Target, an acyl carrier protein from Actinomycetes: MTASLVDKDELRKVIATTLDIDVDEVTDDAHFVQDLEVDSLMALEIAVTLEKRFQVKIDDTEMAGITSLTSTYELLCGLLAERAGR

Starting antibody Fv: VH: EVQLVESGGGLVQPKGSLKLSCAASGFTGSTRSSNWVRQAPGKGLEWVARIYYYKGRLVTYYADSVKDRFTISRDDSQSMLYLQMNNLKTEDTAMYYCVRKNYAYWGQGTSVTVSS VL: DIQMTQSPASLSASVGETVTITCRASGNILNFLAWFQQKQGKSPQLLVYNANSLQDGVPSRFSGSGSGTQYSLKINSLQPEDFGSYYCQHHFSDPWTFGGGTKLEIK

Folding the sequences together gives this model.
């Protein structure tokens, strides 16, 4: 049984597919806006995809935290932990 | 080292046309989004037009002040960005900047003066 | 279209002072905001992206903050090279509008 509800490498692939870029461009700390040229439409697509995939809600404050693979991974882990503790 | 060099500015009469060019070098990887931004003498910055790839499509947007008169285009094989400016007006007088990688890299500008 | 209201339009300060410049967006821009510095006769240069991330090579005395519709650029301990014009720009939706600018002058 895995200790994590989120597979970081699967998340990397989801983000790369959503942005239509090579998976190896989505390094752990690459900044989505500065390094990958993400705009608000692409950021919204990422958020909607993650909401559907993980059955969570991502509000405006949390959406601003979708800035790298690492920050996105940490956001999802936090949201899923909150859901589990209810 | 990233460099952006604009050219094609000059003096033109109202209702005339100019085509601005921007040569890019030194970028690693692809650049998705490119812009033109202008600054009238003594005034602030004004975004003019954007061209970018989204889901395999080339998409363009224009400021209302230039819509239907200006056309942004790109030639990735030559690393060039263009702005075709038609039916020019005196209020189009400005320094025109090429801006690439969304907003991160700016050229030195090329001056356009529209005057009788 | 989202409009950016930048204030103040001009500001006089002495070397060593701390100043704050603000931008208000007419709608939520979700931290899709950049700050630029423009010195007399030069092209603008990026200072801050994504509201609070400092561009490489920019001194740490610059910082960006804010969320939603309200954003600020703070310059601690002003240096002589910091005088010039400052602009915010949102890149949340087309058109990518700029604030009206702030001219920072030495007192």
């Amino acid at each position: 049984m895995t200790a994590s509800l989120v597979d970081k490498d699967e998340l990397r692939k989801v983000i790369a597919t959503t942005l239509d870029i090579d998976v190896d461009e989505v390094t752990d700390d690459a900044h989505f806006v500065q390094d990958l040229e993400v705009d608000s439409l692409m950021a919204l697509e990422i958020a909607v995809t993650l909401e559907k995939r993980f059955q969570v809600k991502i509000d405006d404050t949390e959406m601003a935290g979708i800035t790298s693979l690492t920050s996105t991974y940490e956001l999802l882990c936090g949201l899923l932990a909150e859901r589990a503790g209810r | 080292e990233v460099q952006l060099v604009e050219s094609g500015g000059g003096l033109v009469q109202p209702k005339g046309s100019l085509k601005l060019s921007c040569a890019a070098s030194g970028f690693t990887g692809s650049t998705r989004s490119s812009n033109w931004v202008r600054q009238a003498p003594g005034k602030g910055l004004e975004w003019v037009a954007r061209i970018y790839y989204y889901k395999g499509r080339l998409v363009t947007y224009y400021a209302d002040s230039v819509k239907d008169r200006f056309t942004i285009s790109r030639d990735d094989s030559q690393s060039m960005l263009y702005l075709q400016m038609n039916n020019l007006k005196t209020e189009d007088t400005a320094m025109y900047y090429c801006v690439r990688k969304n907003y991160a890299y700016w050229g030195q500008g090329t001056s356009v003066t529209v005057s009788s | 279209d989202i409009q950016m209201t930048q204030s103040p339009a001009s500001l006089s300060a002495s070397v060593g002072e701390t100043v704050t410049i603000t931008c208000r967006a007419s709608g939520n821009i979700l931290n899709f905001l950049a700050w630029f510095q423009q010195k007399q006769g030069k092209s603008p240069q990026l200072l801050v992206y994504n509201a609070n991330s400092l561009q490489d090579g920019v001194p740490s005395r610059f910082s960006g903050s804010g969320s939603g519709t309200q954003y600020s650029l703070k310059i601690n301990s002003l240096q002589p090279e910091d005088f010039g014009s400052y602009y915010c720009q949102h890149h949340f939706s087309d058109p990518w509008t700029f604030g009206g600018g702030t001219k920072l002058e030495i007192k």

The site is largely acidic. It centres on a loop carrying E37, V38 and D39, flanked by helical V33 to L36 and S40 to E45, and extends to the stretch from T18 to E25. Antibody residues are marked HC (heavy chain) or LC (light chain) and numbered sequentially along each chain; unmarked residues are the target's. Every structure and binding outcome here is computed, and none is measured. Each round is compared with the parent, the best design so far.

## Round 1

HC Y52->I / LC F32->W is expected to enhance affinity, and this design becomes the parent. In CDR-H2, HC Y52 only grazes D39, whereas isoleucine rests against M42. In CDR-L1, tryptophan keeps the phenylalanine's contacts with D39, S40 and A43 and also reaches V33 and V38. HC R50 gains a salt bridge to D39, and HC R32 a hydrogen bond to the L36 backbone. Better coverage of nonpolar side chains may help, though neither substitution is tested alone.

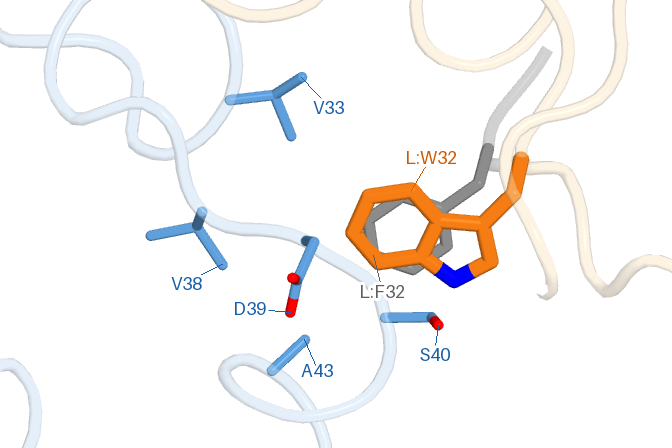
LC F32->W with target V33, V38, D39, S40 and A43; in close-ups the old side chain is gray, the new one orange and the target's residues blue. Here and below, any dashes link polar atoms that lie close in one sampled model; the text goes by what most predictions agree on, which may be fewer bonds.

## Round 2

HC K101->R / HC Y103->I leaves predicted affinity about the same, so the parent stays. Both lie in CDR-H3. Arginine lies against E37 as lysine does, preserving the positive charge. Isoleucine gives up the tyrosine's contact with V33, suggesting that this contact is dispensable.

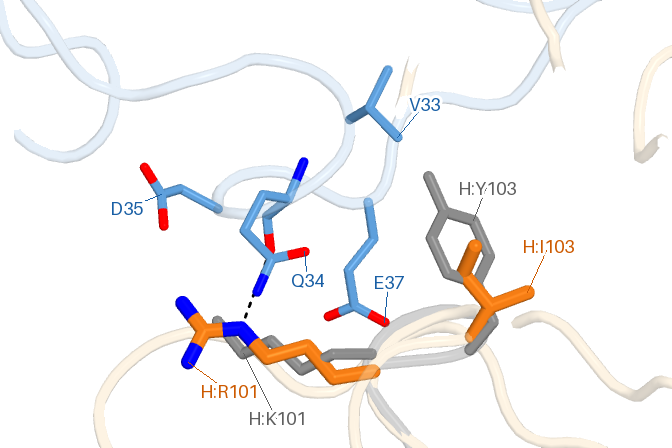
HC K101->R / HC Y103->I with target V33, Q34, D35 and E37.

## Round 3

For HC K101->R / HC N102->F, no real change in affinity is expected, and neither is kept. The phenyl ring lies against V33, E37, V38 and D39, where asparagine makes only glancing contact. Arginine again meets E37, while HC Y103 loses V33. Added bulk brings no evident net benefit.

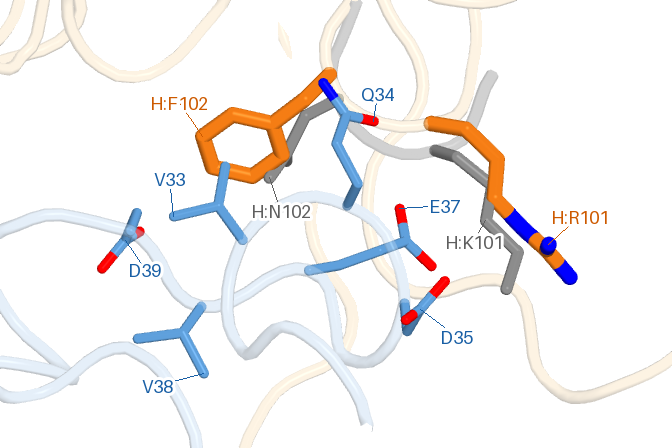
HC N102->F / HC K101->R with target V33, Q34, D35, E37, V38 and D39.

## Round 4

HC N102->Y is predicted to bind much like the parent and is set aside. Tyrosine covers E37, V38 and D39 and hydrogen-bonds to the backbone of E37 and D39. The cost of stripping water from this polar loop may offset the new bonds.

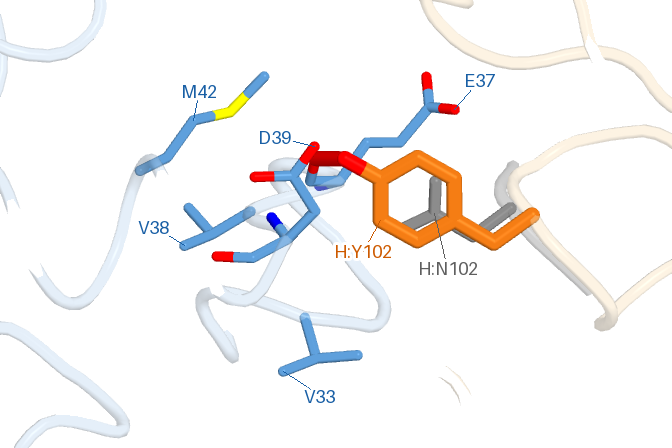
HC N102->Y with target V33, E37, V38, D39 and M42.

## Round 5

With HC R50->W / LC F92->Y, expected affinity holds level and the parent is retained. Tryptophan replaces the CDR-H2 salt bridge to D39 with packing. LC position 92, in CDR-L3, still bonds to S40 through its backbone, which needs no particular side chain. New hydrogen bonds from HC S33, HC K101 and HC N102 may compensate for the lost charge pair.

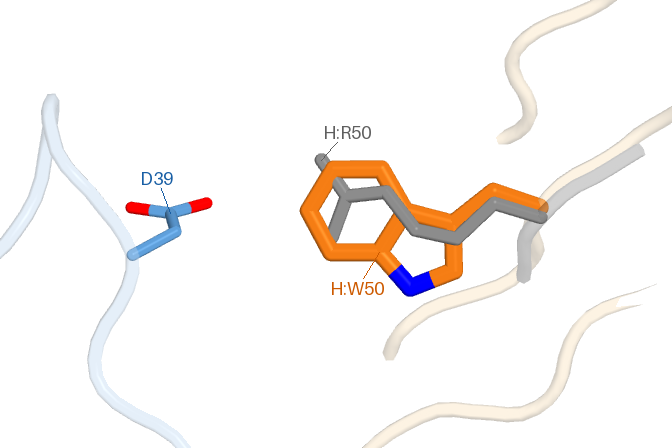
HC R50->W with target D39.

## Round 6

HC G56->R has little effect on predicted affinity and is dropped. Like glycine, this CDR-H2 arginine only brushes D20. No salt bridge forms, so a positive charge merely near an acid appears insufficient.

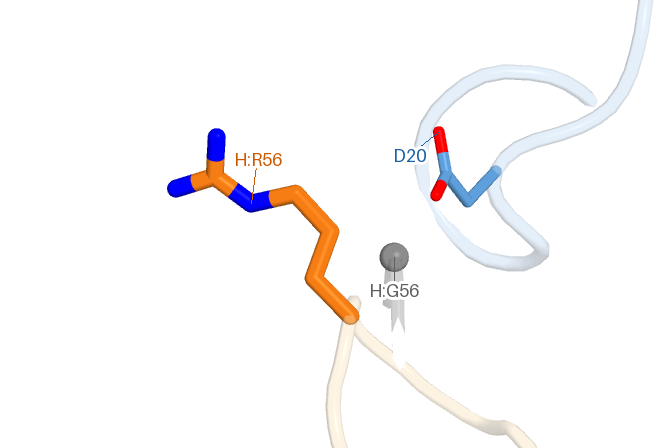
HC G56->R with target D20.

## Round 7

Affinity is expected to rise with HC N102->S / LC H91->Q, which gives the new parent. The small serine hydrogen-bonds to the V33 backbone, which asparagine does not do in the parent. In CDR-L3, glutamine is as marginal at S40 as histidine. Some packing disappears: HC Y103 on V33, LC L30 on D60 and LC W32 on V38. The new bond is a plausible contributor, but the two substitutions cannot be separated.

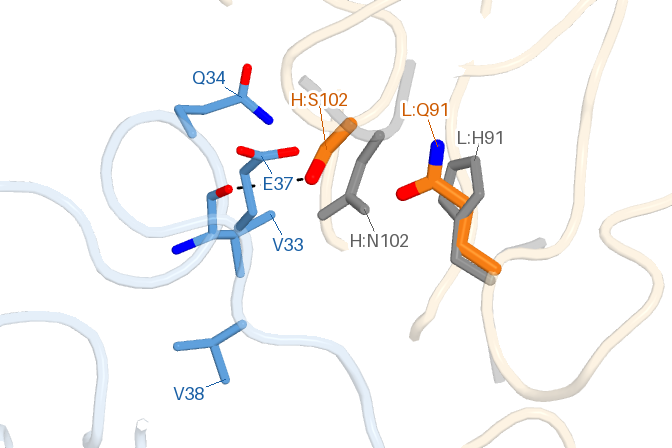
HC N102->S / LC H91->Q with target V33, Q34, E37 and V38.

## Round 8

HC I52->A / LC Q55->V is expected neither to enhance nor to reduce affinity, and is not adopted. In this parent HC I52 only skims D39 and M42, and alanine makes no lasting contact. LC position 55, in CDR-L2, remains at the fringe of Q34. Both seem peripheral here, and the accompanying loss of the bond between HC Y54 and E45 is tolerated.

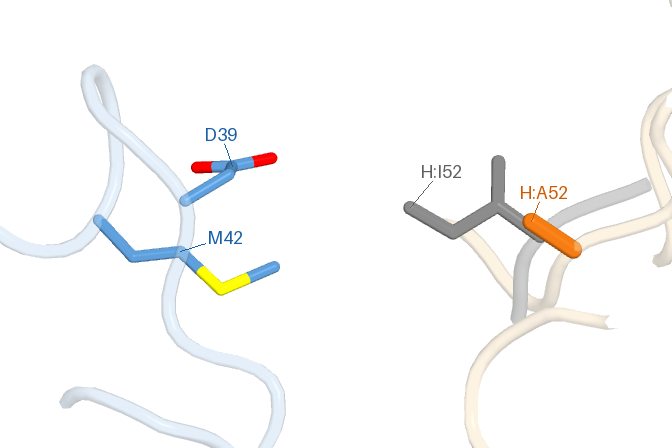
HC I52->A with target D39 and M42.

## Round 9

The pair HC Y54->F / HC K101->R matches the parent in predicted affinity and does not replace it. Without its hydroxyl, the CDR-H2 ring loses both the hydrogen bond to E45 and its seat on M42. Arginine trades the lysine's bond to the D35 backbone for a salt bridge to E37 and packing on Q34 and D35. The HC R50 bridge to D39 also goes, so gains and losses may cancel.

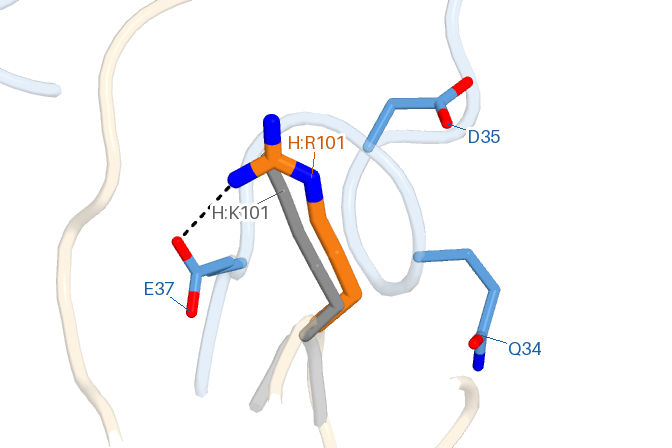
HC K101->R with target Q34, D35 and E37.

## Round 10

HC G29->P / HC A104->V yields no appreciable shift in expected affinity, and the parent stands. Proline in CDR-H1 loses the glycine's faint contact with E25, while valine in CDR-H3 stays as loosely placed at Q34 as alanine. Nearby, HC T31 gains a bond to E37 and HC K101 releases D35 and E37. Neither new side chain engages the target firmly.

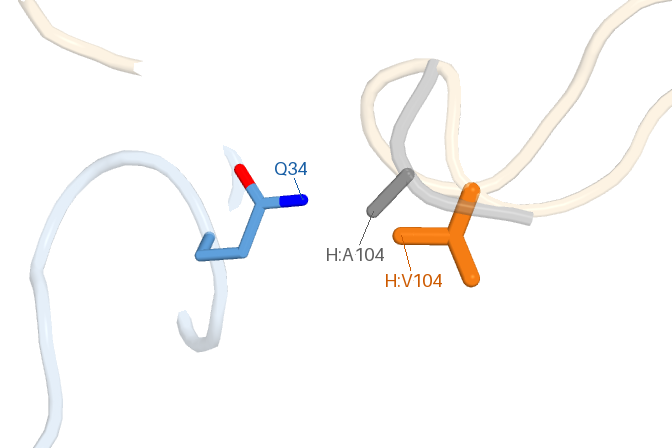
HC A104->V with target Q34.

## Round 11

After HC S30->I / HC S102->N, modelled affinity is essentially unchanged, so neither is carried forward. Isoleucine in CDR-H1 settles against I21, E25 and L36, where serine has little contact. The restored asparagine bonds to the backbone of V38 instead of V33. A packing gain could be masked by the loss of serine at HC position 102, but this pair cannot establish that.

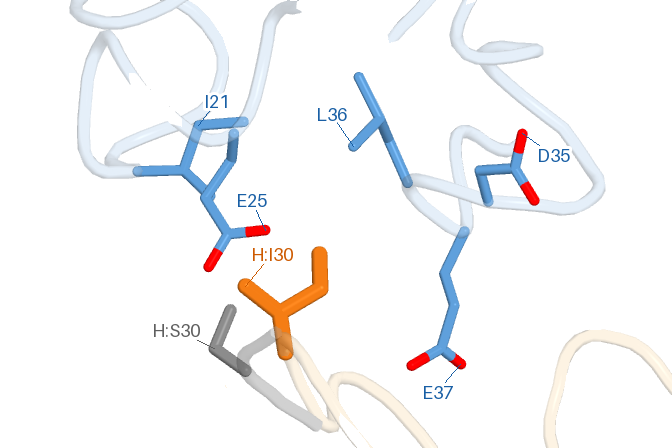
HC S30->I with target I21, E25, D35, L36 and E37.

## Round 12

LC W96->Y is expected to enhance affinity and enters the parent. Both rings, in CDR-L3, sit just at the edge of D39. Elsewhere LC L30 regains D60, and HC K101 loses its bond to the D35 backbone. The gain belongs to this substitution, although the contacts do not explain it.

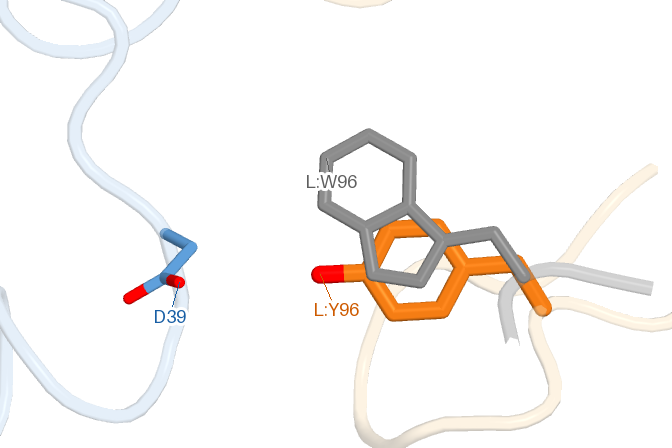
LC W96->Y with target D39.

## Round 13

HC S102->N / LC Q55->A is about neutral for predicted affinity and is discarded. Asparagine forfeits the bond to the V33 backbone, and alanine loses a faint contact with Q34, while HC K101 recovers its bond to D35. The serine's bond therefore seems replaceable, which cautions against crediting it alone for round 7.

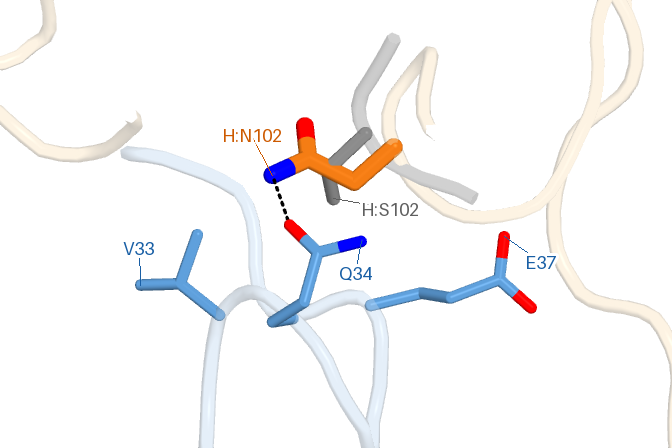
HC S102->N with target V33, Q34 and E37.

## Round 14

Enhanced affinity is expected from HC S30->I / HC S33->T, and both pass into the parent. Isoleucine again lies against I21, E25 and L36, while threonine, also in CDR-H1, preserves the serine's backbone bond to E37. HC Y54 and HC K55 gain bonds to the T18 backbone, and HC Y54 reaches L19, though HC I52 leaves M42. Isoleucine suits the nonpolar I21 and L36, but the same packing brings no gain in round 11, so the benefit may depend on the surrounding residues.

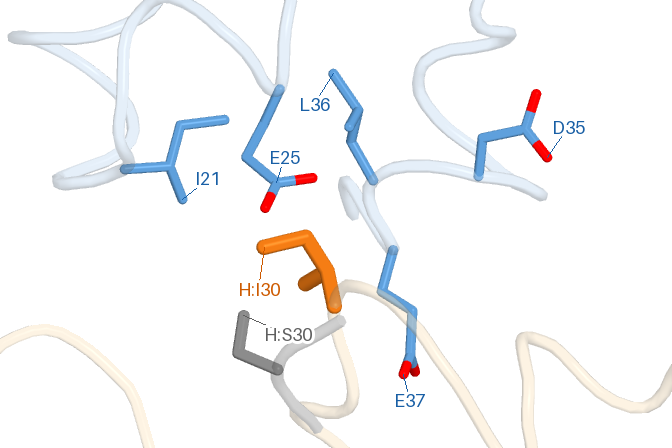
HC S30->I with target I21, E25, D35, L36 and E37.

## Round 15

HC R32->F is expected to reduce affinity, and the arginine stays. Phenylalanine keeps this CDR-H1 position's backbone bond to E37 and lies against I21 and E37, but loses the bond to the L36 backbone and the contact with M42. HC I30 also slips off E25 and L36, and HC K55 off D20. An uncharged ring without a hydrogen-bond donor probably fits this acidic spot poorly and disturbs its neighbours.

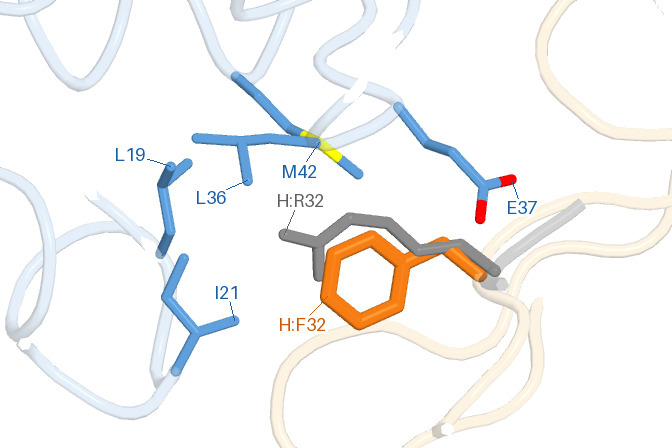
HC R32->F with target L19, I21, L36, E37 and M42.

## Final design

The best design overall comes from round 14: VH: EVQLVESGGGLVQPKGSLKLSCAASGFTGITRTSNWVRQAPGKGLEWVARIIYYKGRLVTYYADSVKDRFTISRDDSQSMLYLQMNNLKTEDTAMYYCVRKSYAYWGQGTSVTVSS VL: DIQMTQSPASLSASVGETVTITCRASGNILNWLAWFQQKQGKSPQLLVYNANSLQDGVPSRFSGSGSGTQYSLKINSLQPEDFGSYYCQHQFSDPYTFGGGTKLEIK

It carries HC S30->I / S33->T / Y52->I / N102->S and LC F32->W / H91->Q / W96->Y. Its interface is modelled with confidence, and it is expected to bind far better than the starting antibody.

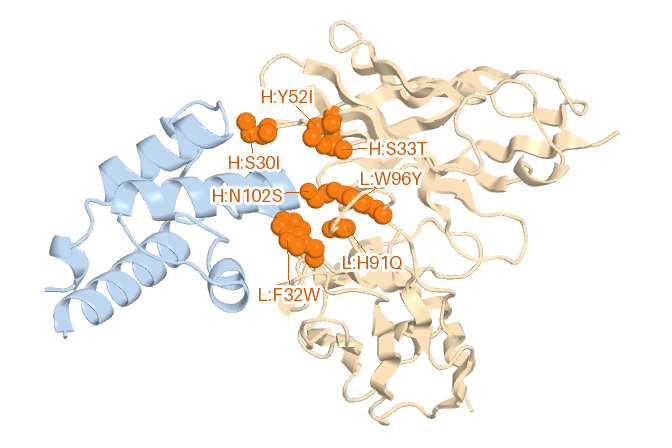
The whole final complex, with the target pale blue, the antibody pale orange and side chains that differ from the start as orange spheres.

## What the target wants

The predictions favor arginine at HC 32, bonded to the L36 backbone and lying against E37 and M42, with the backbones of HC R32 and HC T33 holding E37. Around this core, they favor designs with an aliphatic HC I30 on I21 and L36, a broad aromatic LC W32 over V33 and D39 to A43, and a small polar HC S102, although each arrives with a partner substitution. Tyrosine is preferred to tryptophan at LC 96.

HC Y54 and HC K55 supply hydrogen bonding and positive charge at T18 and E45, and HC R50 pairs with D39; HC positions 50 and 54 tolerate replacement in the pairs tried. The clearest thing to avoid is phenylalanine at HC 32. Aromatic bulk at HC 102, arginine at HC 56 or 101, and nonpolar swaps at the rim bring no predicted gain.